Interviewer: The target is immunity protein 53 of a polymorphic toxin system, from Hymenobacteraceae, possibly just one domain of it.

Target sequence: MSDVKERIVKQGFWFYGGSIKKGVMIKAINYDFWYETEKEEGLDMEGEVPKLNENGEMYMITWTDATFNENESFKVGNLDLESTVNLAESVVGKINWIK

Starting nanobody, numbered sequentially: QVQLQESGGGLVQAGGSLRLSCAASGSDVSRGVTTWYRQAPGKQREWVATMLPGGNKFYASSVEGRFTLSRDNAKNTVYLQMNSLKPEDTAVYYCNLFRKFNSYWGQGTQVTVSS

This is the structural model for those sequences.
Amino acid sequence: MSDVKERIVKQGFWFYGGSIKKGVMIKAINYDFWYETEKEEGLDMEGEVPKLNENGEMYMITWTDATFNENESFKVGNLDLESTVNLAESVVGKINWIK
Amino acid sequence: QVQLQESGGGLVQAGGSLRLSCAASGSDVSRGVTTWYRQAPGKQREWVATMLPGGNKFYASSVEGRFTLSRDNAKNTVYLQMNSLKPEDTAVYYCNLFRKFNSYWGQGTQVTVSS
């Protein structure tokens, strides 16, 4: 088992209800968050294996406040950056990406 | 195999209410991202509201304060309570579930709000 590694690859702002400023981050991570969360909760994995891209990574979306605090927000993600950006925008609508 | 079924649409007068249901089989809605979209004729599909697995809820500005998400885990169903309906809310409403790198769609349910 390799050590957990995470790096921020995109950050942005979005407006909840059109007026309340919120943040979002996309991180590249070296583990399958979907698999590990269900394994940690003791679910029957039925022979499932972690799914990662060709670089051994997936991209994880973290919903934050406007200061990018990594609070207890639930995380979701996808296998490549473009699909993960599309997923984030499909969840909250328009995001104003800083980079 | 994952299936989503929307229901609860119909014709309602402006100012009225409807509750839409998205019932899932083959996947646990409480472990995925459930999103409602709507599409009126000739317009692009519009994001309406999203519920994350932890229960966090997000709403488009056009519906904030009028629409409310809830979930019944025992029925594996997500609800969209739509109050103070306006003619501009008229659309086909779609439920989407995203979980474990897969996206699933229902067939849609028509909501028509008359003035």

Designer: Every structure and outcome here comes from a model's prediction, not from measurement.

Interviewer: How does the binder fare with Pro53Ile + Phe98Leu + Lys100Trp?

Designer: Pro53 rests on the target's Val76, and Phe98 on its Trp34, Asn78 and Leu87. Lys100 lies against target Trp34 and forms salt bridges with Glu38 and Glu48. The calculation disfavors this mutant. Ile53 shifts to Trp34, Leu98 keeps only Leu87, and Trp100 packs without pairing charges. Losing both aromatic coverage and salt bridges probably hurts.

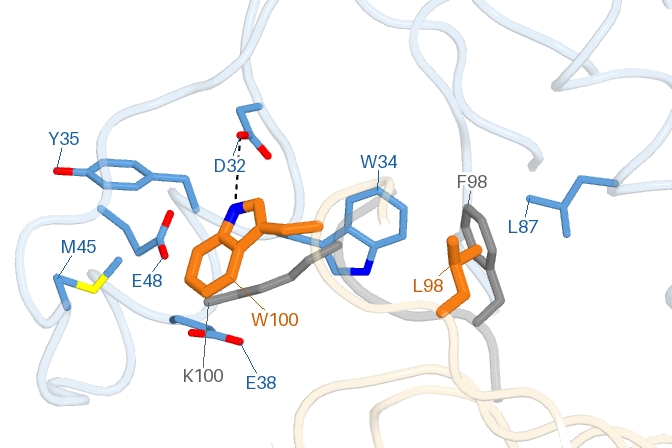
Lys100Trp and Phe98Leu near target Trp34, Glu38, Glu48 and Leu87, with old side chains gray, new ones orange and target residues blue. These views use one predicted model apiece and draw its polar contacts as dashes; a bond that most other predictions lack is treated as absent in the text.

Interviewer: What about Arg31Lys + Lys100Ile?

Designer: Arg31, in CDR1, pairs with target Glu41 and touches Leu43, while Lys100, in CDR3, serves the neighboring glutamates. The mutant is much less likely to bind, by the model, which cannot place it reliably. Lysine has less reach than arginine and isoleucine has no charge, so either could weaken the hold on this acidic patch.

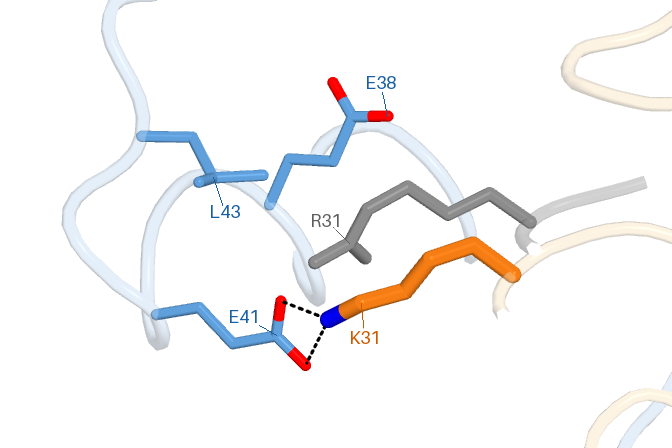
Arg31Lys with target Glu38, Glu41 and Leu43.

Interviewer: And Asp28Thr + Asn56Arg?

Designer: Asp28 has no consistent contact, and Asn56, in CDR2, grazes target Phe74. Predicted binding is weaker. Thr28 stays uninvolved, while Arg56 gains a salt bridge to target Glu41, so the contacts don't explain the decline.

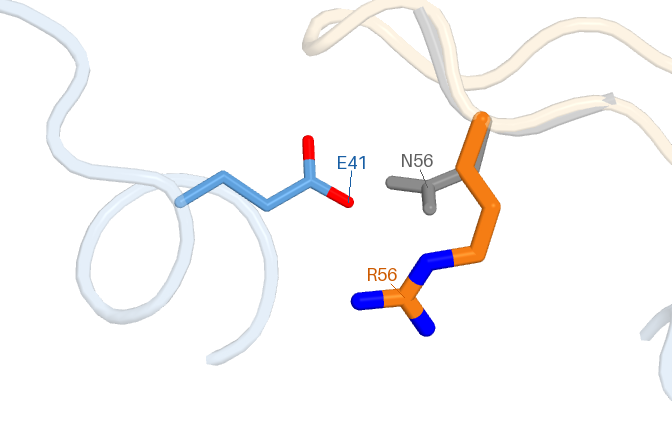
Asn56Arg with target Glu41, the old binder laid onto the new pose.

Interviewer: What happens with Pro53Ile + Phe101Gly?

Designer: Pro53 touches target Val76. Phe101, in CDR3, nestles among the target's Asp32, Trp34, Lys51, Met58, Asn78 and Leu79. This pair is strongly disfavored, and no dependable pose emerges. Glycine would leave that pocket empty, a plausible cause, though Ile53 may contribute.

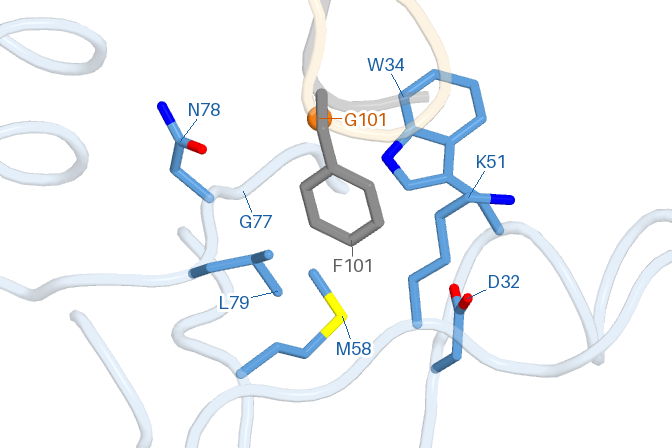
Phe101Gly with target Asp32, Trp34, Lys51, Met58, Asn78 and Leu79.

Interviewer: How about Val33Ile + Lys57Leu?

Designer: Val33, in CDR1, meets target Val76, and Lys57, in CDR2, only brushes Tyr16. The mutant is predicted to bind more tightly and becomes the working design. Ile33 extends to target Leu87 and Val91, while Leu57 remains peripheral. The extra methyl group plausibly fills a hydrophobic gap, although neither substitution is seen alone.

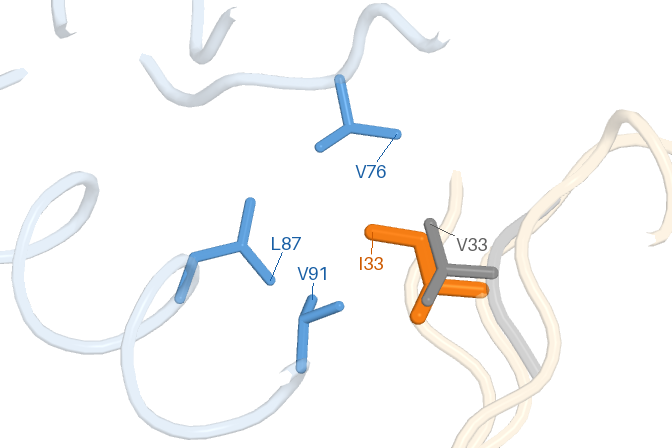
Val33Ile with target Val76, Leu87 and Val91.

Interviewer: From there, what does Thr50Ile + Asn56Leu do?

Designer: Thr50, in CDR2, hydrogen-bonds to the backbone of target Ser90 and Val91 and leans on Val91. Asn56 now sits against Phe74. By the model, binding becomes less likely. Both replacements still pack, but Ile50 has no hydroxyl for those bonds, and the binder's Trp47 loses target Val91 and Val92. That exposed backbone seems to need a polar partner.

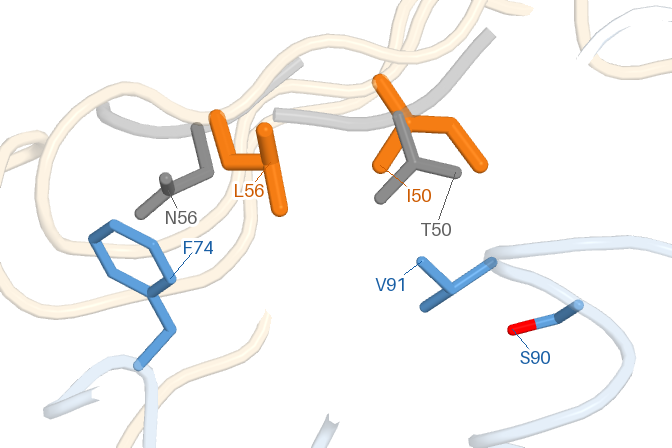
Thr50Ile and Asn56Leu with target Phe74, Ser90 and Val91.

Interviewer: And Arg31Glu + Leu57Met?

Designer: Arg31 holds target Glu41 and Leu43, while Leu57 skims Tyr16. Predicted binding is far weaker, with no trustworthy placement. Glu31 would put negative charge beside the target's glutamates, a likelier explanation than the modest change at 57.

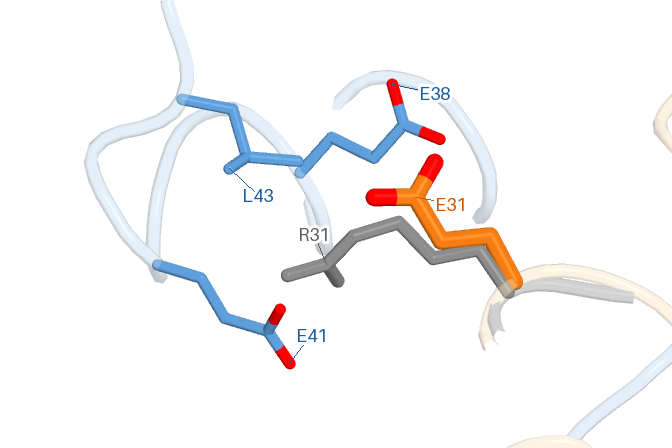
Arg31Glu with target Glu38, Glu41 and Leu43, the mutant laid onto the earlier design's pose.

Interviewer: What comes of Arg31Tyr + Asn56Arg?

Designer: These replace the partners of target Glu41 and Phe74, respectively. The calculation heavily disfavors the combination. Tyr31 keeps Leu43 but loses the salt bridge. Arg56 pairs with target Glu72, yet also approaches the positive Lys22. Lost attraction and added repulsion may both count.

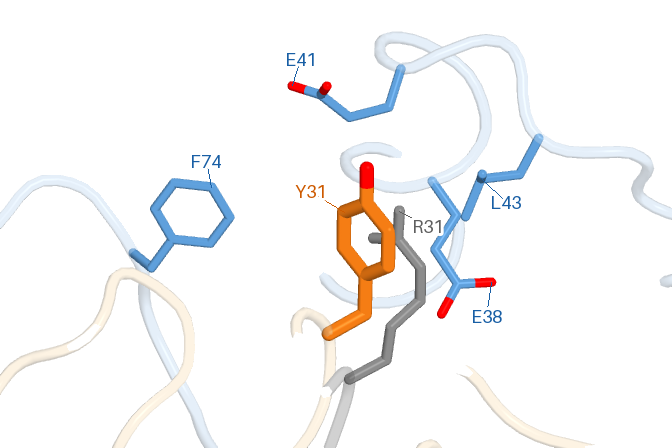
Arg31Tyr with target Glu38, Glu41, Leu43 and Phe74.

Interviewer: Suppose the substitutions are Ile33Val + Asn56Arg + Leu57Lys?

Designer: Ile33 spans target Val76, Leu87 and Val91, Asn56 touches Phe74, and Leu57 is at the edge of Tyr16. The model finds this mutant far less likely to bind. Val33 retreats to Val76 alone, and Arg56 again meets both Glu72 and Lys22. Thinner packing and an awkwardly placed charge probably add up.

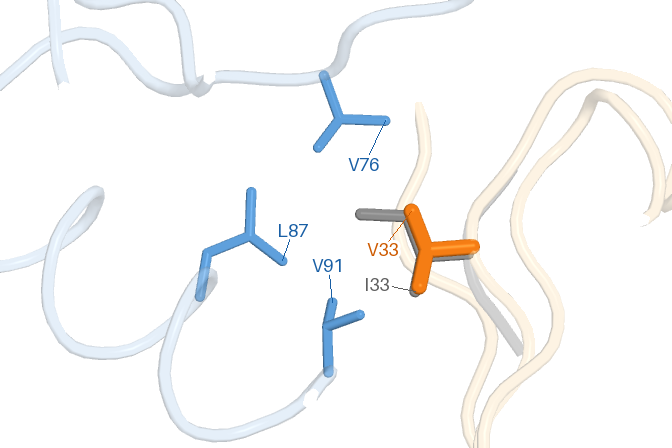
Ile33Val with target Val76, Leu87 and Val91.

Interviewer: What about Arg31His + Phe98Met + Phe101Trp?

Designer: Arg31 pairs with target Glu41, Phe98 covers Trp34, Asn78 and Leu87, and Phe101 fills the pocket by Met58. Expected binding drops sharply, and the model settles on no reliable pose. Histidine is mostly uncharged, methionine lacks a ring and tryptophan may be too bulky, but their effects can't be separated.

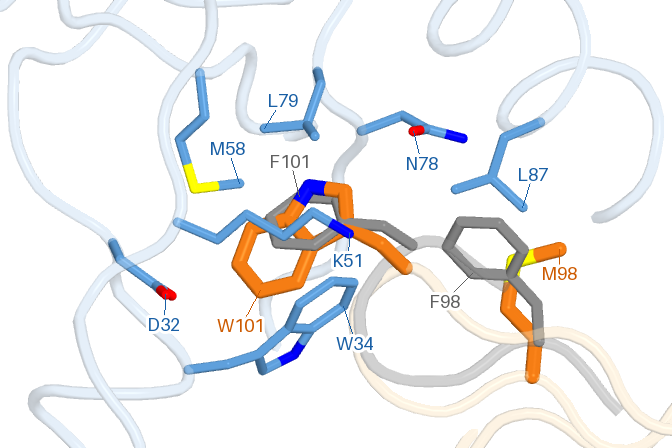
Phe101Trp and Phe98Met with target Asp32, Trp34, Lys51, Met58, Asn78, Leu79 and Leu87.

Interviewer: And Tyr59Asp + Phe98Leu?

Designer: Tyr59, in CDR2, lightly touches target Tyr16 and Gly17, while Phe98 reaches from Trp34 to Leu87. This one is predicted to bind more weakly. Asp59 only grazes Gly17, Leu98 retains just Leu87, and the binder's Ile33 loses target Leu87 and Val91. Leucine may be too small to support this hydrophobic cluster.

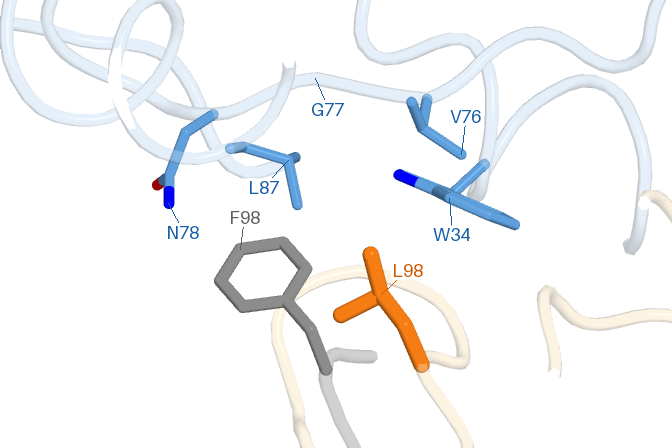
Phe98Leu with target Trp34, Val76, Gly77, Asn78 and Leu87.

Interviewer: How does Phe58Tyr + Lys100Val fare?

Designer: Phe58, in CDR2, lies on target Trp14, Tyr16, Val91 and Val92, and Lys100 bridges Glu38 and Glu48. The mutant is strongly disfavored by the calculation. Tyr58 loses the valines, and Val100 hardly reaches the target. The missing salt bridges probably matter, and a hydroxyl may suit the greasy patch poorly.

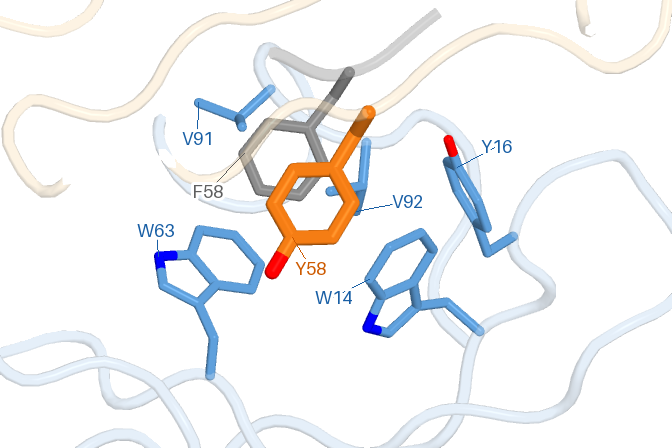
Phe58Tyr with target Trp14, Tyr16, Trp63, Val91 and Val92.

Interviewer: What of Asp28Thr + Phe101Tyr + Asn102Lys?

Designer: Neither Asp28 nor Asn102 has a lasting contact, whereas Phe101 occupies its pocket. Predicted binding is essentially unchanged, so the working design stays. Tyr101 preserves the packing and adds a hydrogen bond to target Asp32, while the other replacements stay clear. The pocket apparently accepts a hydroxyl, with no evident gain.

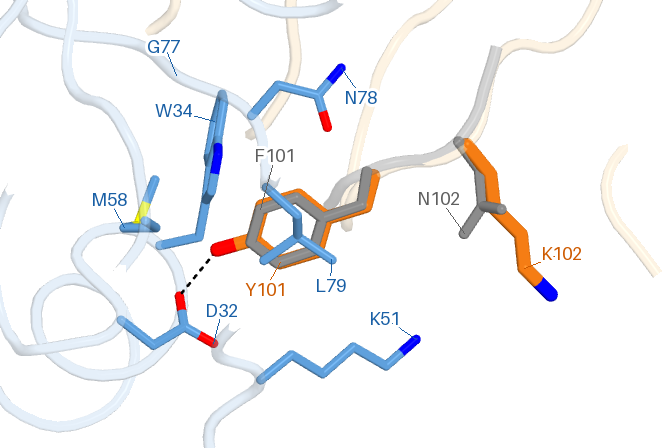
Phe101Tyr and Asn102Lys with target Asp32, Trp34, Lys51, Met58, Asn78 and Leu79.

Interviewer: And Arg99Glu + Phe101Asn?

Designer: Arg99, in CDR3, forms a salt bridge with target Glu38, and Phe101 packs between Trp34, Met58 and their neighbors. Binding is much less likely, by the model, and the pose is uncertain. Glu99 would repel its former partner, and the small, polar Asn101 would fill the pocket poorly.

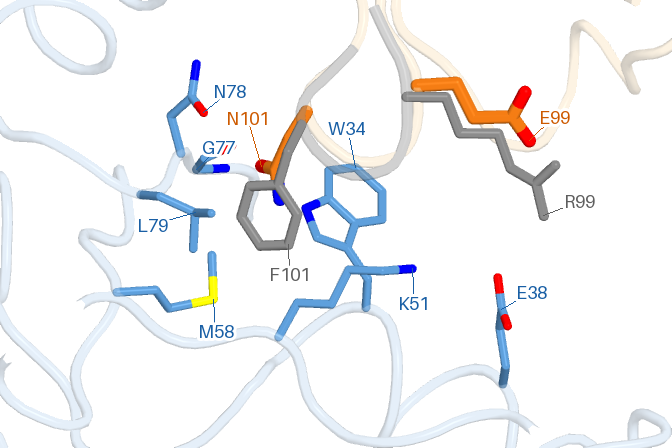
Phe101Asn and Arg99Glu with target Trp34, Glu38, Lys51, Met58 and Leu79.

Interviewer: What happens with Leu57Lys + Phe98Tyr?

Designer: Leu57 brushes target Tyr16, and Phe98 contacts Trp34, Asn78 and Leu87. The calculation disfavors the pair. Lys57 makes a backbone hydrogen bond with Tyr16, and Tyr98 bonds to Asn78 and the Gly77 backbone but leaves Trp34. The binder's Arg31, Ile33 and Leu52 also lose packing, which may outweigh the new bonds.

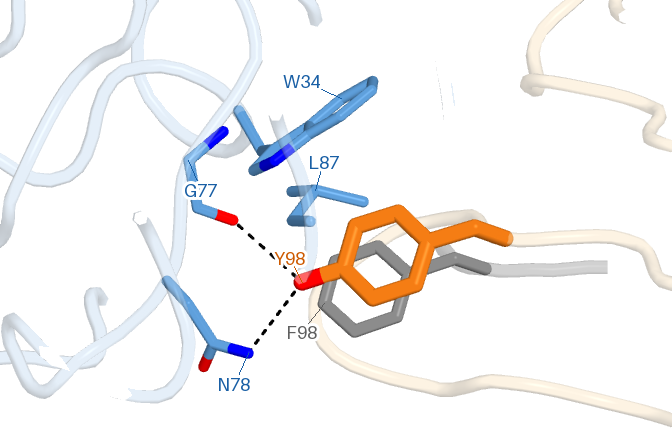
Phe98Tyr with target Trp34, Gly77, Asn78 and Leu87.

Interviewer: How about Thr50Ile + Phe58Trp?

Designer: Thr50 bonds to the target backbone at Ser90 and Val91, and Phe58 covers Trp14, Tyr16, Val91 and Val92. The prediction is weaker binding. Trp58 additionally reaches target Trp63, but Ile50 again forfeits the hydrogen bonds, and the binder's Trp47 again slips off the valines. That recurrence casts suspicion on Ile50.

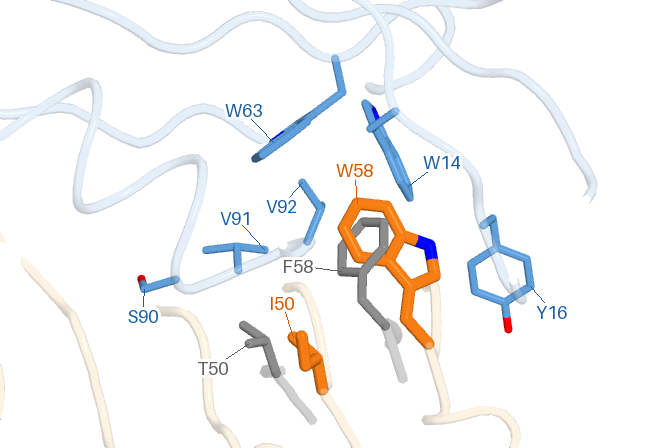
Phe58Trp and Thr50Ile with target Trp14, Tyr16, Trp63, Ser90, Val91 and Val92.

Interviewer: And Pro53Gly + Phe58Trp + Tyr59Pro?

Designer: Pro53 rests on target Val76, Phe58 sits on the patch around Trp14, and Tyr59 skims Tyr16 and Gly17. This mutant is favored by the calculation and becomes the working design. Trp58 adds Trp63, while Pro59 packs on Tyr16 and makes a backbone hydrogen bond with Gly17. Gly53 barely meets Phe74, and the binder's Leu52 and Asn56 engage target Glu72. Despite some lost packing, the larger ring and a reshaped CDR2 seem to fit better together.

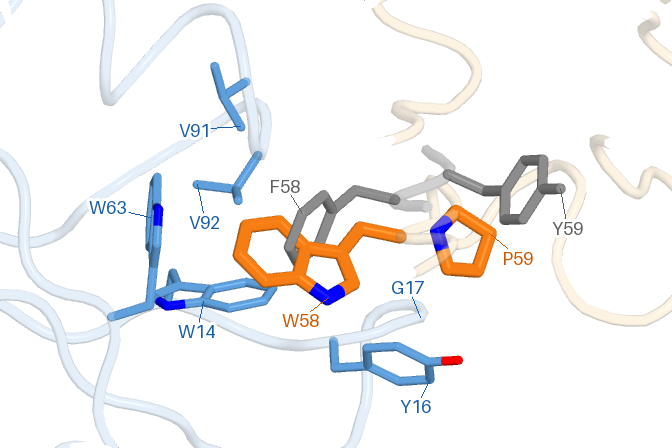
Phe58Trp and Tyr59Pro with target Trp14, Tyr16, Gly17, Trp63, Val91 and Val92.

Interviewer: What does Leu57Lys + Phe98Tyr do in this background?

Designer: Here Leu57 has a backbone hydrogen bond with target Tyr16, and Phe98 touches only Leu87. The model predicts tighter binding, and both substitutions join the working design. Lys57 merely grazes Tyr16, but Tyr98 bonds to Gly77 and Asn78 while packing on both Trp34 and Leu87. The binder's Ile33 also gains target Phe74. Earlier this pair cost packing and now it adds some, perhaps because the altered CDR2 seats the binder differently.

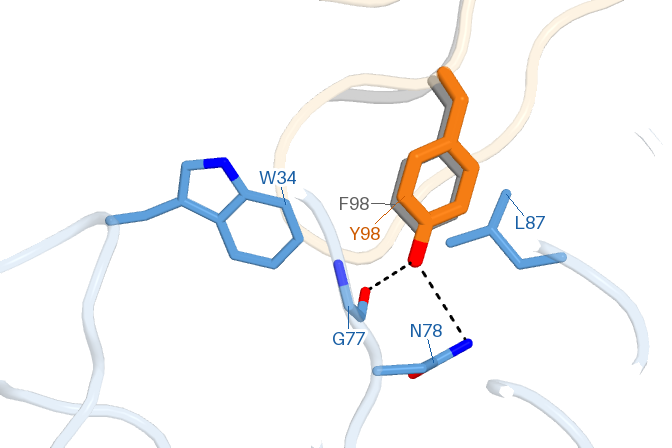
Phe98Tyr with target Trp34, Gly77, Asn78 and Leu87.

Interviewer: What about Arg31Asp + Tyr98Phe?

Designer: Arg31 pairs with target Glu41, and Tyr98 engages Trp34, Gly77, Asn78 and Leu87. The mutant is predicted to bind far more weakly. Asp31 only brushes Phe74, and Phe98 keeps just Leu87. The binder's Arg99 and Lys100 also lose salt bridges to target Glu38 and Glu48, respectively, suggesting that the charge reversal disturbs the whole acidic patch.

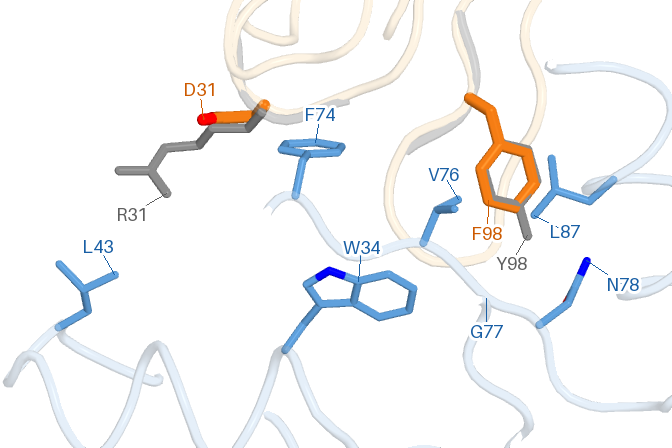
Tyr98Phe and Arg31Asp with target Trp34, Leu43, Phe74, Gly77, Asn78 and Leu87.

Interviewer: Which design comes out best overall?

Designer: The one carrying Val33Ile + Pro53Gly + Phe58Trp + Tyr59Pro + Phe98Tyr, with position 57 back at lysine. It is far more likely to bind than the starting nanobody, by the model, and its interface is confidently predicted.

Final sequence: QVQLQESGGGLVQAGGSLRLSCAASGSDVSRGITTWYRQAPGKQREWVATMLGGGNKWPASSVEGRFTLSRDNAKNTVYLQMNSLKPEDTAVYYCNLYRKFNSYWGQGTQVTVSS

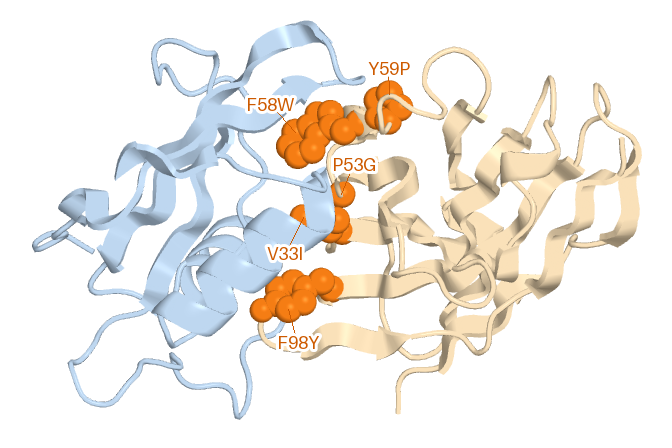
The whole final complex, with the target pale blue, the binder pale orange and side chains that differ from the start as orange spheres.

Interviewer: So what does this target want from a binder?

Designer: The predictions favor long, positive side chains, Arg31, Arg99 and Lys100, facing the target's Glu38, Glu41 and Glu48. They favor phenylalanine or tyrosine at 101 for the pocket by target Trp34 and Met58, and isoleucine at 33 against target Val76 and Val91. Trp58 covers the target's aromatic patch in company with Gly53 and Pro59, and with that loop in place, Tyr98 supplies both packing and hydrogen bonds. The binder's Thr50 and framework Tyr37 and Trp47 bond to the target backbone at Ser90 and Val91.

The calculations argue against acidic or neutral replacements for those positive residues, nonaromatic side chains at 98 or 101, isoleucine at 50 and arginine at 56. Since the substitutions all come in combinations, these preferences are inferences, and they can shift with the surrounding residues.